# Substitutions in a minibinder against ribosomal protein uL6

The starting design was a helical minibinder of 88 residues, directed at the large ribosomal subunit protein uL6.

Target sequence: MSRIGKRPIPLPKNVTLTLDGQQVTVKGPKGQLSRVFPPEVNVVQEGEAIVVKRRDDSRPAKERHGLCRTLLANMVEGVSQGFTKKLEIQGVGYRAQLQGKTLVLSMGYSHPVEIVPPEGITLEIEDNQGKKVQQGTIVLVSGIDKELVGNTSARIRAVRPPEPYKGKGIRYMGEFVRRKVGKTGKK

Starting binder sequence: DKEKAVAEYTNQTLKMIEKLDFTDKIIDYMIKNILMDEYDVDKELADKAAKIFLKIFKEKGVKEAFKEVKKFLKENGVELEGNSYFDQ

Predicted complex (target, then binder):
């Protein structure tokens, strides 16, 4: 028996697992998530931990096993604590504001860009002091689905990614942006 | 490669213990499981190491707790491969 196949995922307090064939539902304080897992893996509950077992030692099963274990661990963290990504807007006159749930980005285009969050995503804005505001330069993307938080964050950044000369645009908090020198960068 | 995968699994588990709220029973189980199944530590030594982990974790957090476990195991002739949760 492979040790890789025995790597359990512990269940936090107030997180429960429901298994219905290949459908796995994880419920916790922040909500619940469900997913149908591929037939190359089986998810079982062993006490207060979850084990993702692969059907066989085939290469497809080994590859799926690693991905599914990571996905399941993310589901557990998501329904327990949730995920948040922070985005930073740089540039004079660039800003974000909330109109209801809709994020409105003023990024130097002819018209503001509106981003409607998908179900399960909460958008918030902070000023540079960390205070929650209706208009500012720091955008928080929160939710229990890690992939949805990531995809929504990427959609917002893509409105105006950081440009290489002045660094203006939307970046992930802590993202390094390489800057080029003048008309011709050294290579 | 196998050693890298064990280290990643260990680091992922320690990060979960740090971020999420688990019972003492579950933390004890996970630490013993890692030591016995991934690092081939015998049951008696793994049991003692898990108790050390729980005590230090509650007082000083995950990083100090695992550091003390590594120190305890080394004093008993067991060296865990360079698991560098701190070096990320």
């Amino acid at each position: 028996m492979s040790r890789i196949g025995k790597r359990p995922i512990p269940l936090p307090k107030n997180v429960t697992l429901t298994l219905d064939g290949q459908q796995v539902t994880v419920k916790g304080p922040k909500g619940q998530l469900s997913r149908v897992f591929p037939p190359e893996v089986n998810v079982v509950q062993e006490g207060e931990a979850i084990v993702v077992k692969r059907r066989d030692d085939s290469r497809p099963a080994k590859e799926r096993h690693g991905l599914c274990r990571t996905l399941l661990a993310n589901m557990v963290e998501g329904v327990s604590q949730g995920f948040t990504k922070k985005l930073e807007i740089q540039g004079v006159g660039y800003r974000a504001q909330l109109q209801g749930k809709t994020l409105v980005l003023s990024m130097g285009y002819s018209h503001p860009v509106e981003i409607v969050p998908p179900e399960g995503i909460t958008l918030e804005i902070e000023d540079n002091q960390g205070k929650k505001v209706q208009q500012g330069t720091i955008v928080l993307v929160s939710g229990i689905d890690k992939e949805l938080v990531g995809n929504t964050s990427a959609r917002i950044r893509a409105v105006r990614p950081p440009e290489p000369y002045k660094g203006k645009g939307i970046r992930y908090m802590g993202e390094f942006v390489r800057r080029k020198v003048g008309k011709t960068g050294k290579k | 490669d196998k050693e890298k995968a064990v280290a990643e699994y260990t680091n992922q588990t320690l990060k979960m213990i740090e971020k999420l709220d688990f019972t003492d029973k579950i933390i004890d189980y996970m630490i013993k499981n890692i030591l016995m199944d991934e690092y081939d530590v015998d049951k008696e030594l793994a049991d003692k190491a898990a108790k050390i982990f729980l005590k230090i974790f509650k007082e000083k957090g995950v990083k100090e707790a695992f550091k003390e476990v590594k120190k305890f195991l080394k004093e008993n002739g067991v060296e865990l491969e360079g698991n560098s949760y701190f070096d990320q």

The binder's first two helices and their connecting loop lay along the target's proline-rich stretch from Arg7 to Lys13. In the middle, binder residues Met16, Phe22, Ile26 and Met30 gathered around the target's Pro10. Around this nonpolar center, the binder's Glu38, Asp21, Lys19 and Asp40 formed salt bridges with the target's Arg7, Lys13, Glu77 and Arg3, respectively.

All structures were computed, and every outcome reflects an assessment of a predicted interface rather than a measurement. Each trial was built on, and compared with, the best design so far, called the baseline.

## Trial 1: Phe22 to Leu

Under Phe22 to Leu, the binder's predicted affinity moved sharply downward. From the connecting loop, the phenylalanine had rested on the target's Pro10, Leu11 and Pro12, whereas the variant could not be placed reliably. Aromatic faces pack well against proline rings, and leucine probably could not supply that broad, flat surface.

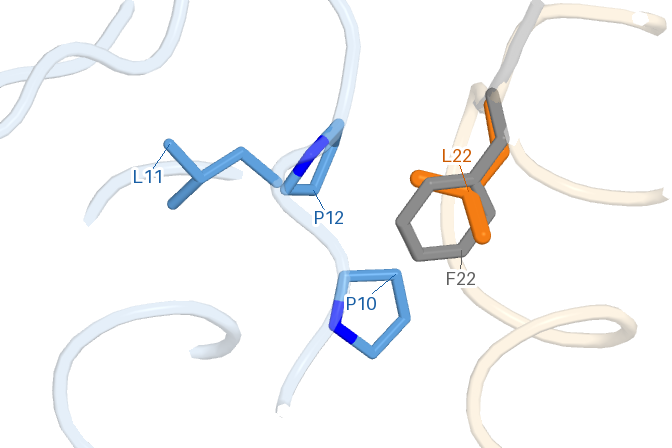
Phe22 to Leu, overlaid on the baseline pose, with the old side chain in gray, the new one in orange and target Pro10, Leu11 and Pro12 in blue. In every panel, a dashed line is a polar contact in that particular model; the text follows the consensus of the predictions, so the two can differ.

## Trial 2: Phe22 to Val

Phe22 to Val was predicted to disfavor complex formation. Valine only grazed the target's Pro10 and Pro12, apparently too short to replace the ring. A hydrogen bond appeared between binder Thr23 and target Glu48 but did not make up the difference.

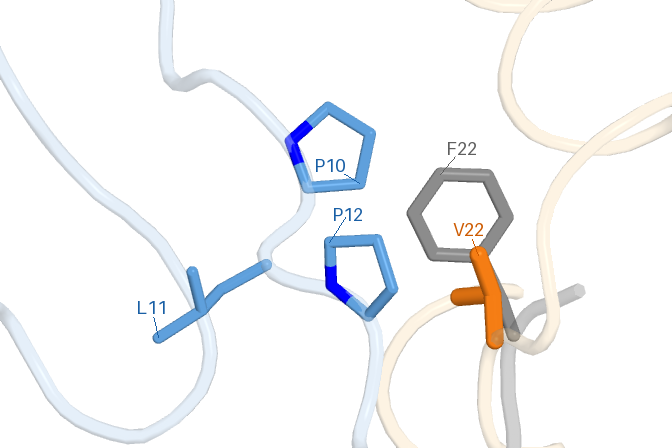
Phe22 to Val, beside target Pro10, Leu11 and Pro12.

## Trial 3: Tyr39 to Gln

For Tyr39 to Gln, the affinity prediction was a decline from the baseline. This tyrosine in helix 2 had merely brushed the target's Arg3, yet the variant had no dependable pose. So faint a contact does not explain the loss.

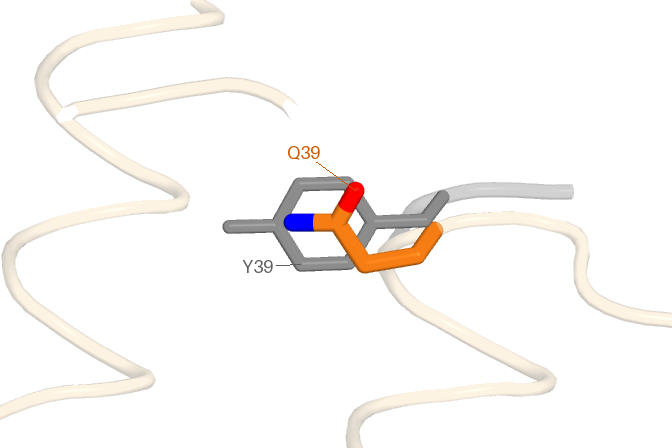
Tyr39 to Gln, with no target residue near enough to draw.

## Trial 4: Tyr9 to Met, Gln12 to Arg, Leu20 to His and Ile26 to Ala

With Tyr9 to Met, Gln12 to Arg, Leu20 to His and Ile26 to Ala together, computed affinity fell steeply. The binder's Tyr9 had lain against target Arg7 and Arg69, its Leu20 against target Pro12, Glu77 and Gln81, and its Ile26 against target Pro10 and Glu48. The variant's placement was uncertain. Lost packing may have combined with repulsion between the new Arg12 and the target's Arg69, but no single substitution can be blamed.

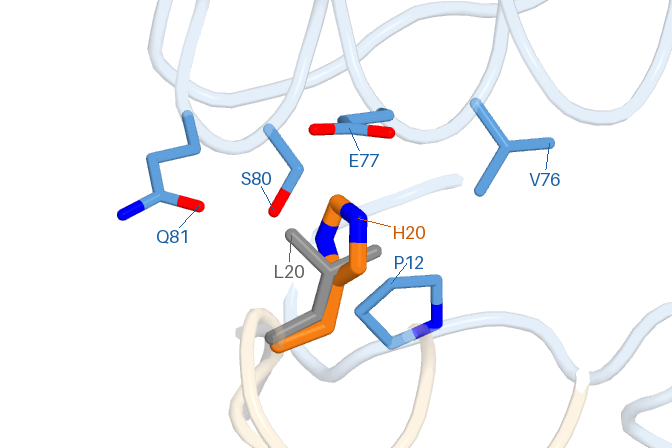
Leu20 to His, overlaid on the baseline pose, with target Pro12, Val76, Glu77, Ser80 and Gln81.

## Trial 5: Phe66 to Trp

Phe66 to Trp likely favored complex formation, according to the prediction. Neither ring at this helix 4 position made steady contact with the target. Elsewhere, the target's Arg3 lost a hydrogen bond with the backbone of binder Asp37 and a salt bridge with binder Asp40. The contacts do not account for the gain, though they suggest those links were dispensable. Trp66 entered the baseline.

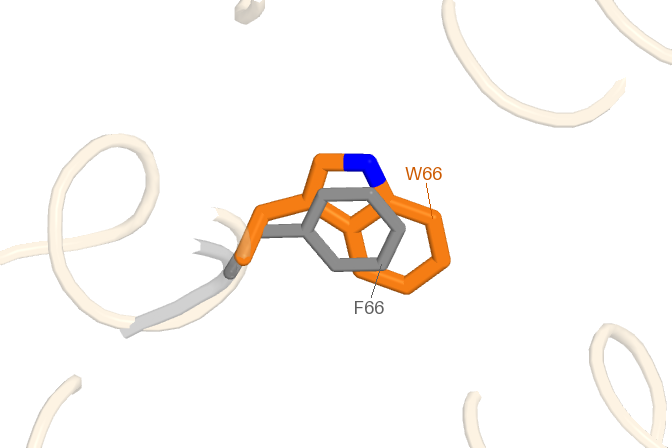
Phe66 to Trp, with no target residue within drawing range.

## Trial 6: Ile26 to Met

The forecast for Ile26 to Met was a decline in affinity from the baseline. Methionine met the same target residues from helix 2, Pro10 and Glu48, so the contacts alone give no reason. The stiffer, branched isoleucine may have fitted at a smaller cost in flexibility.

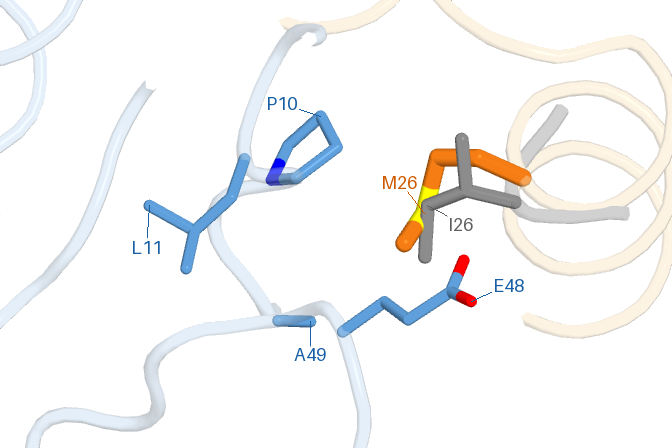
Ile26 to Met, with target Pro10, Leu11, Glu48 and Ala49.

## Trial 7: Met16 to Leu, Leu20 to Phe, Ile26 to Glu and Glu38 to Phe

Under Met16 to Leu, Leu20 to Phe, Ile26 to Glu and Glu38 to Phe, modelled affinity dropped far below the baseline. No trustworthy pose emerged. The binder's Met16 had covered target Ile9, Pro10 and Val76, and its Leu20 had reached target Pro12. Besides reshaping both, the set placed an acid near target Glu48 and removed the one paired with target Arg7. Any of these changes could have contributed.

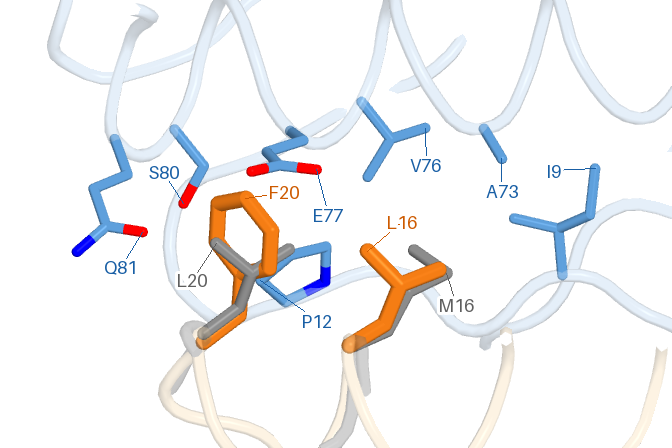
Met16 to Leu and Leu20 to Phe, overlaid on the baseline pose, with target Ile9, Pro12, Ala73, Val76, Glu77, Ser80 and Gln81.

## Trial 8: Asp37 to Thr

Asp37 to Thr was computed to favor complex formation. The aspartate in helix 2 had leaned on the target's Gly5, while threonine made no lasting target contact, which leaves the improvement unexplained. Thr37 was carried forward alongside Trp66.

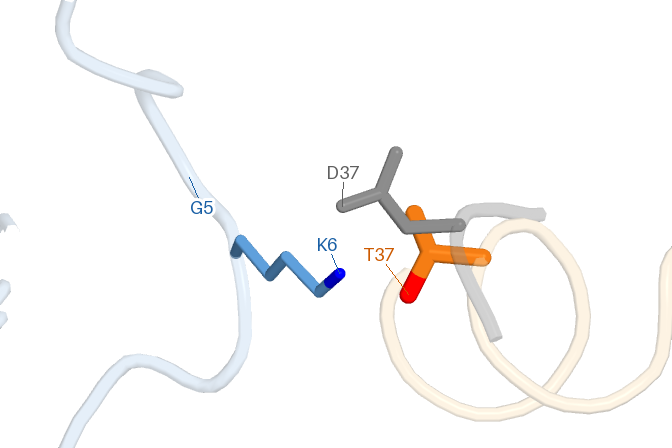
Asp37 to Thr, near target Gly5 and Lys6.

## Trial 9: Glu38 to Tyr

For Glu38 to Tyr, predicted affinity showed a large decline from the baseline. The glutamate in helix 2 had lain along the target's Arg7 and formed a salt bridge with it. With tyrosine, the complex could not be modelled with confidence. Although an aromatic ring can stack against arginine, this position seemed to need the negative charge.

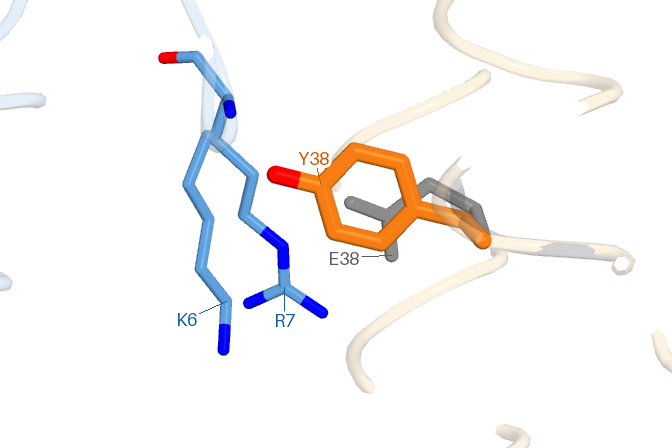
Glu38 to Tyr, overlaid on the baseline pose, with target Lys6 and Arg7.

## Trial 10: Lys19 to Asn, Asp21 to Glu, Ile26 to Leu and Glu38 to Gln

With Lys19 to Asn, Asp21 to Glu, Ile26 to Leu and Glu38 to Gln, expected affinity moved far downward. The binding pose was left in doubt. The set removed the charges that had paired with target Glu77 and Arg7, lengthened the acid facing target Lys13, and shifted a branch beside target Pro10. Their separate effects are unknown, but mild-looking substitutions can evidently be costly in combination.

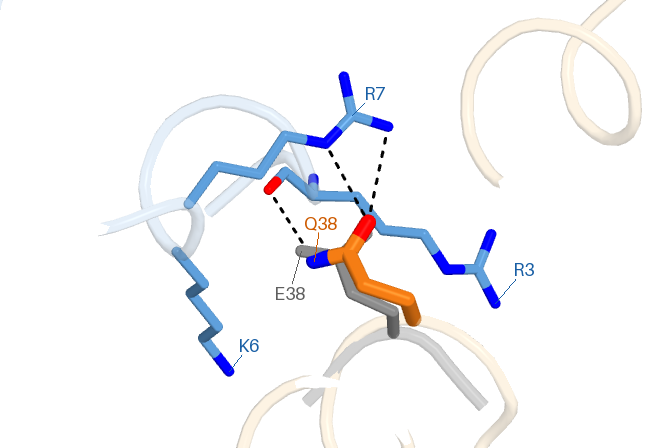
Glu38 to Gln, with target Arg3, Lys6 and Arg7.

## Trial 11: Phe22 to Leu, with Thr37 and Trp66 present

On the updated baseline, Phe22 to Leu was predicted to strongly disfavor complex formation. This time a pose was available: leucine reached the target's Pro10 and Pro12 but not its Leu11. Binder Asp21 lost its packing and backbone hydrogen bond with target Lys13, and binder Leu20 left target Ser80, although binder Met16 gained contact with target Ala73. The ring may therefore have helped seat the whole loop.

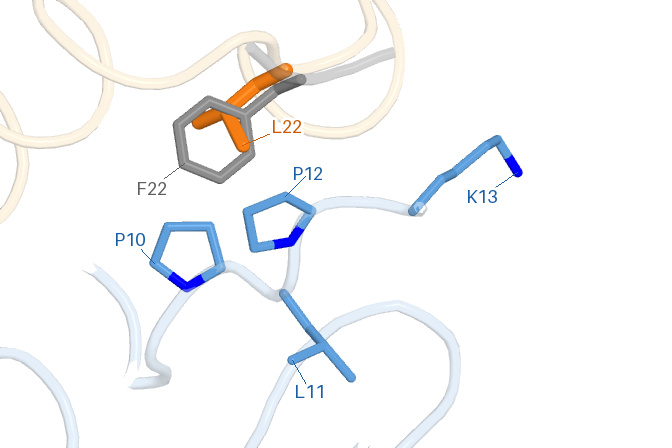
Phe22 to Leu, with target Pro10, Leu11, Pro12 and Lys13.

## Trial 12: Ile26 to Glu

Ile26 to Glu registered a steep decline in computed affinity. Isoleucine had sat against the target's Pro10 and Glu48, and the variant found no convincing placement. A carboxylate there would probably be partly shielded from water by the proline while facing a like charge.

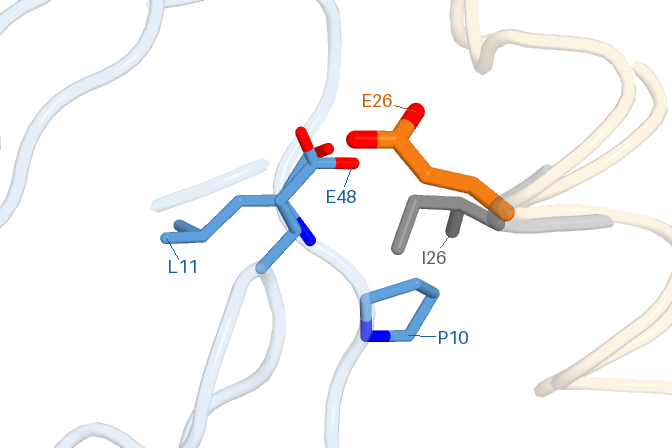
Ile26 to Glu, overlaid on the baseline pose, with target Pro10, Leu11 and Glu48.

## Trial 13: Tyr9 to Glu

Under Tyr9 to Glu, predicted affinity fell sharply. In the baseline, this helix 1 tyrosine had packed against the target's Arg7 and Arg69 and hydrogen-bonded to the backbone of its Pro8. The variant gave no reliable pose. An acid might seem a natural partner for two arginines, but the ring's surface and the hydroxyl's reach apparently mattered more than charge.

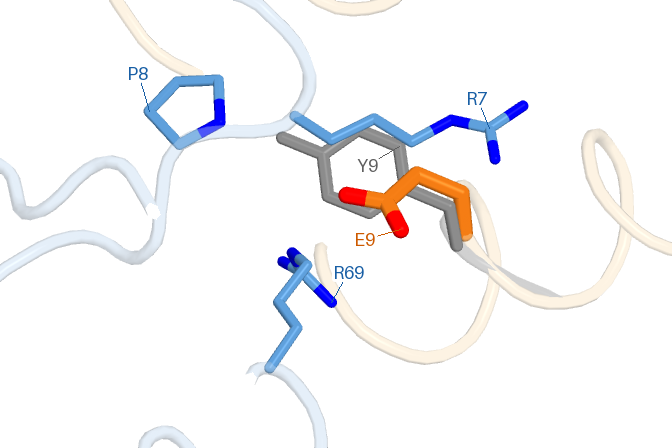
Tyr9 to Glu, overlaid on the baseline pose, with target Arg7, Pro8 and Arg69.

## Trial 14: Met16 to Leu

Met16 to Leu likely disfavored complex formation, by a wide computed margin. Methionine had extended from helix 1 to the target's Ile9, Pro10 and Val76, whereas leucine only skimmed the target's Glu77. A hydrogen bond from binder Gln12 to target Arg69 also disappeared. Both methionine and leucine are hydrophobic, so the patch probably called for the longer, unbranched shape.

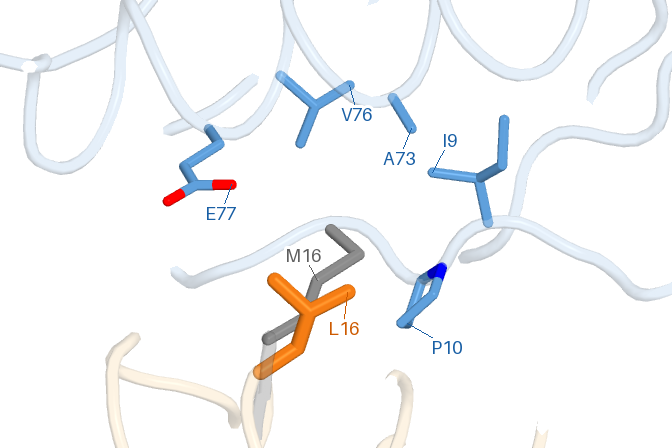
Met16 to Leu, with target Ile9, Pro10, Ala73, Val76 and Glu77.

## Trial 15: Thr13 to Ile, Phe22 to Tyr, Asn33 to Tyr and Glu44 to Lys

For Thr13 to Ile, Phe22 to Tyr, Asn33 to Tyr and Glu44 to Lys, the affinity prediction was an improvement over the baseline. In helix 1, binder Ile13 reached target Pro10, where threonine had made no steady contact. Binder Tyr22 kept the packing on target Pro10, Leu11 and Pro12 and added a hydrogen bond to the Pro10 backbone. In helix 2, binder Tyr33 retained asparagine's contact with target Pro8, while also lying against target Arg7 and hydrogen-bonding to its backbone. Position 44, in helix 3, had no stable target contact before or after.

Elsewhere, the binder's Met16 and Ile26 gave up target Pro10, Met16 gained target Ala73, and binder Leu20 left target Ser80. The new packing and hydrogen bonds plausibly outweighed the losses, though no substitution was tested alone. All four were kept.

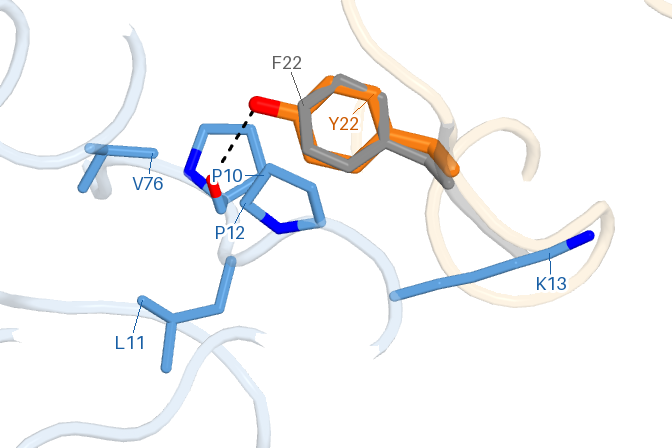
Phe22 to Tyr, with target Pro10, Leu11, Pro12, Lys13 and Val76.

## The resulting design

The best design came from trial 15 and carried Ile13, Tyr22, Tyr33, Thr37, Lys44 and Trp66. Its interface was modelled with confidence, and it was predicted to bind far better than the start.

Final binder sequence: DKEKAVAEYTNQILKMIEKLDYTDKIIDYMIKYILMTEYDVDKKLADKAAKIFLKIFKEKGVKEAWKEVKKFLKENGVELEGNSYFDQ

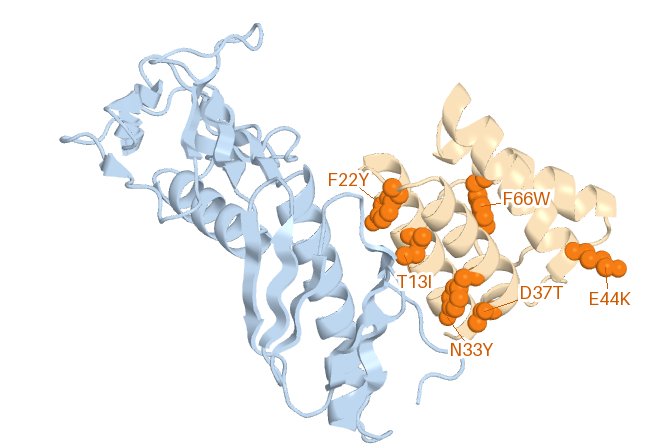
The final complex, with the target in pale blue, the binder in pale orange and the side chains that differ from the start as orange spheres.

## What this target wants from a binder

The predictions favored close packing along the target's Arg7 to Pro12. On the binder, that meant an aromatic ring at position 22, tyrosine at 9, methionine at 16 and isoleucine at 26, with glutamate at 38 to pair with target Arg7. Binder Ile13, Tyr22 and Tyr33, favored as a group with Lys44, added packing and hydrogen bonds to the target's backbone. Trp66, Thr37 and the original Tyr39 were also preferred in the binder, for reasons the contacts did not reveal.

The predictions argued against smaller aliphatic residues at binder position 22, glutamate at 9 or 26, and losing the charge at 38. Even leucine at 16 and methionine at 26 were disfavored, which suggests that this surface selects for side-chain shape as well as hydrophobicity.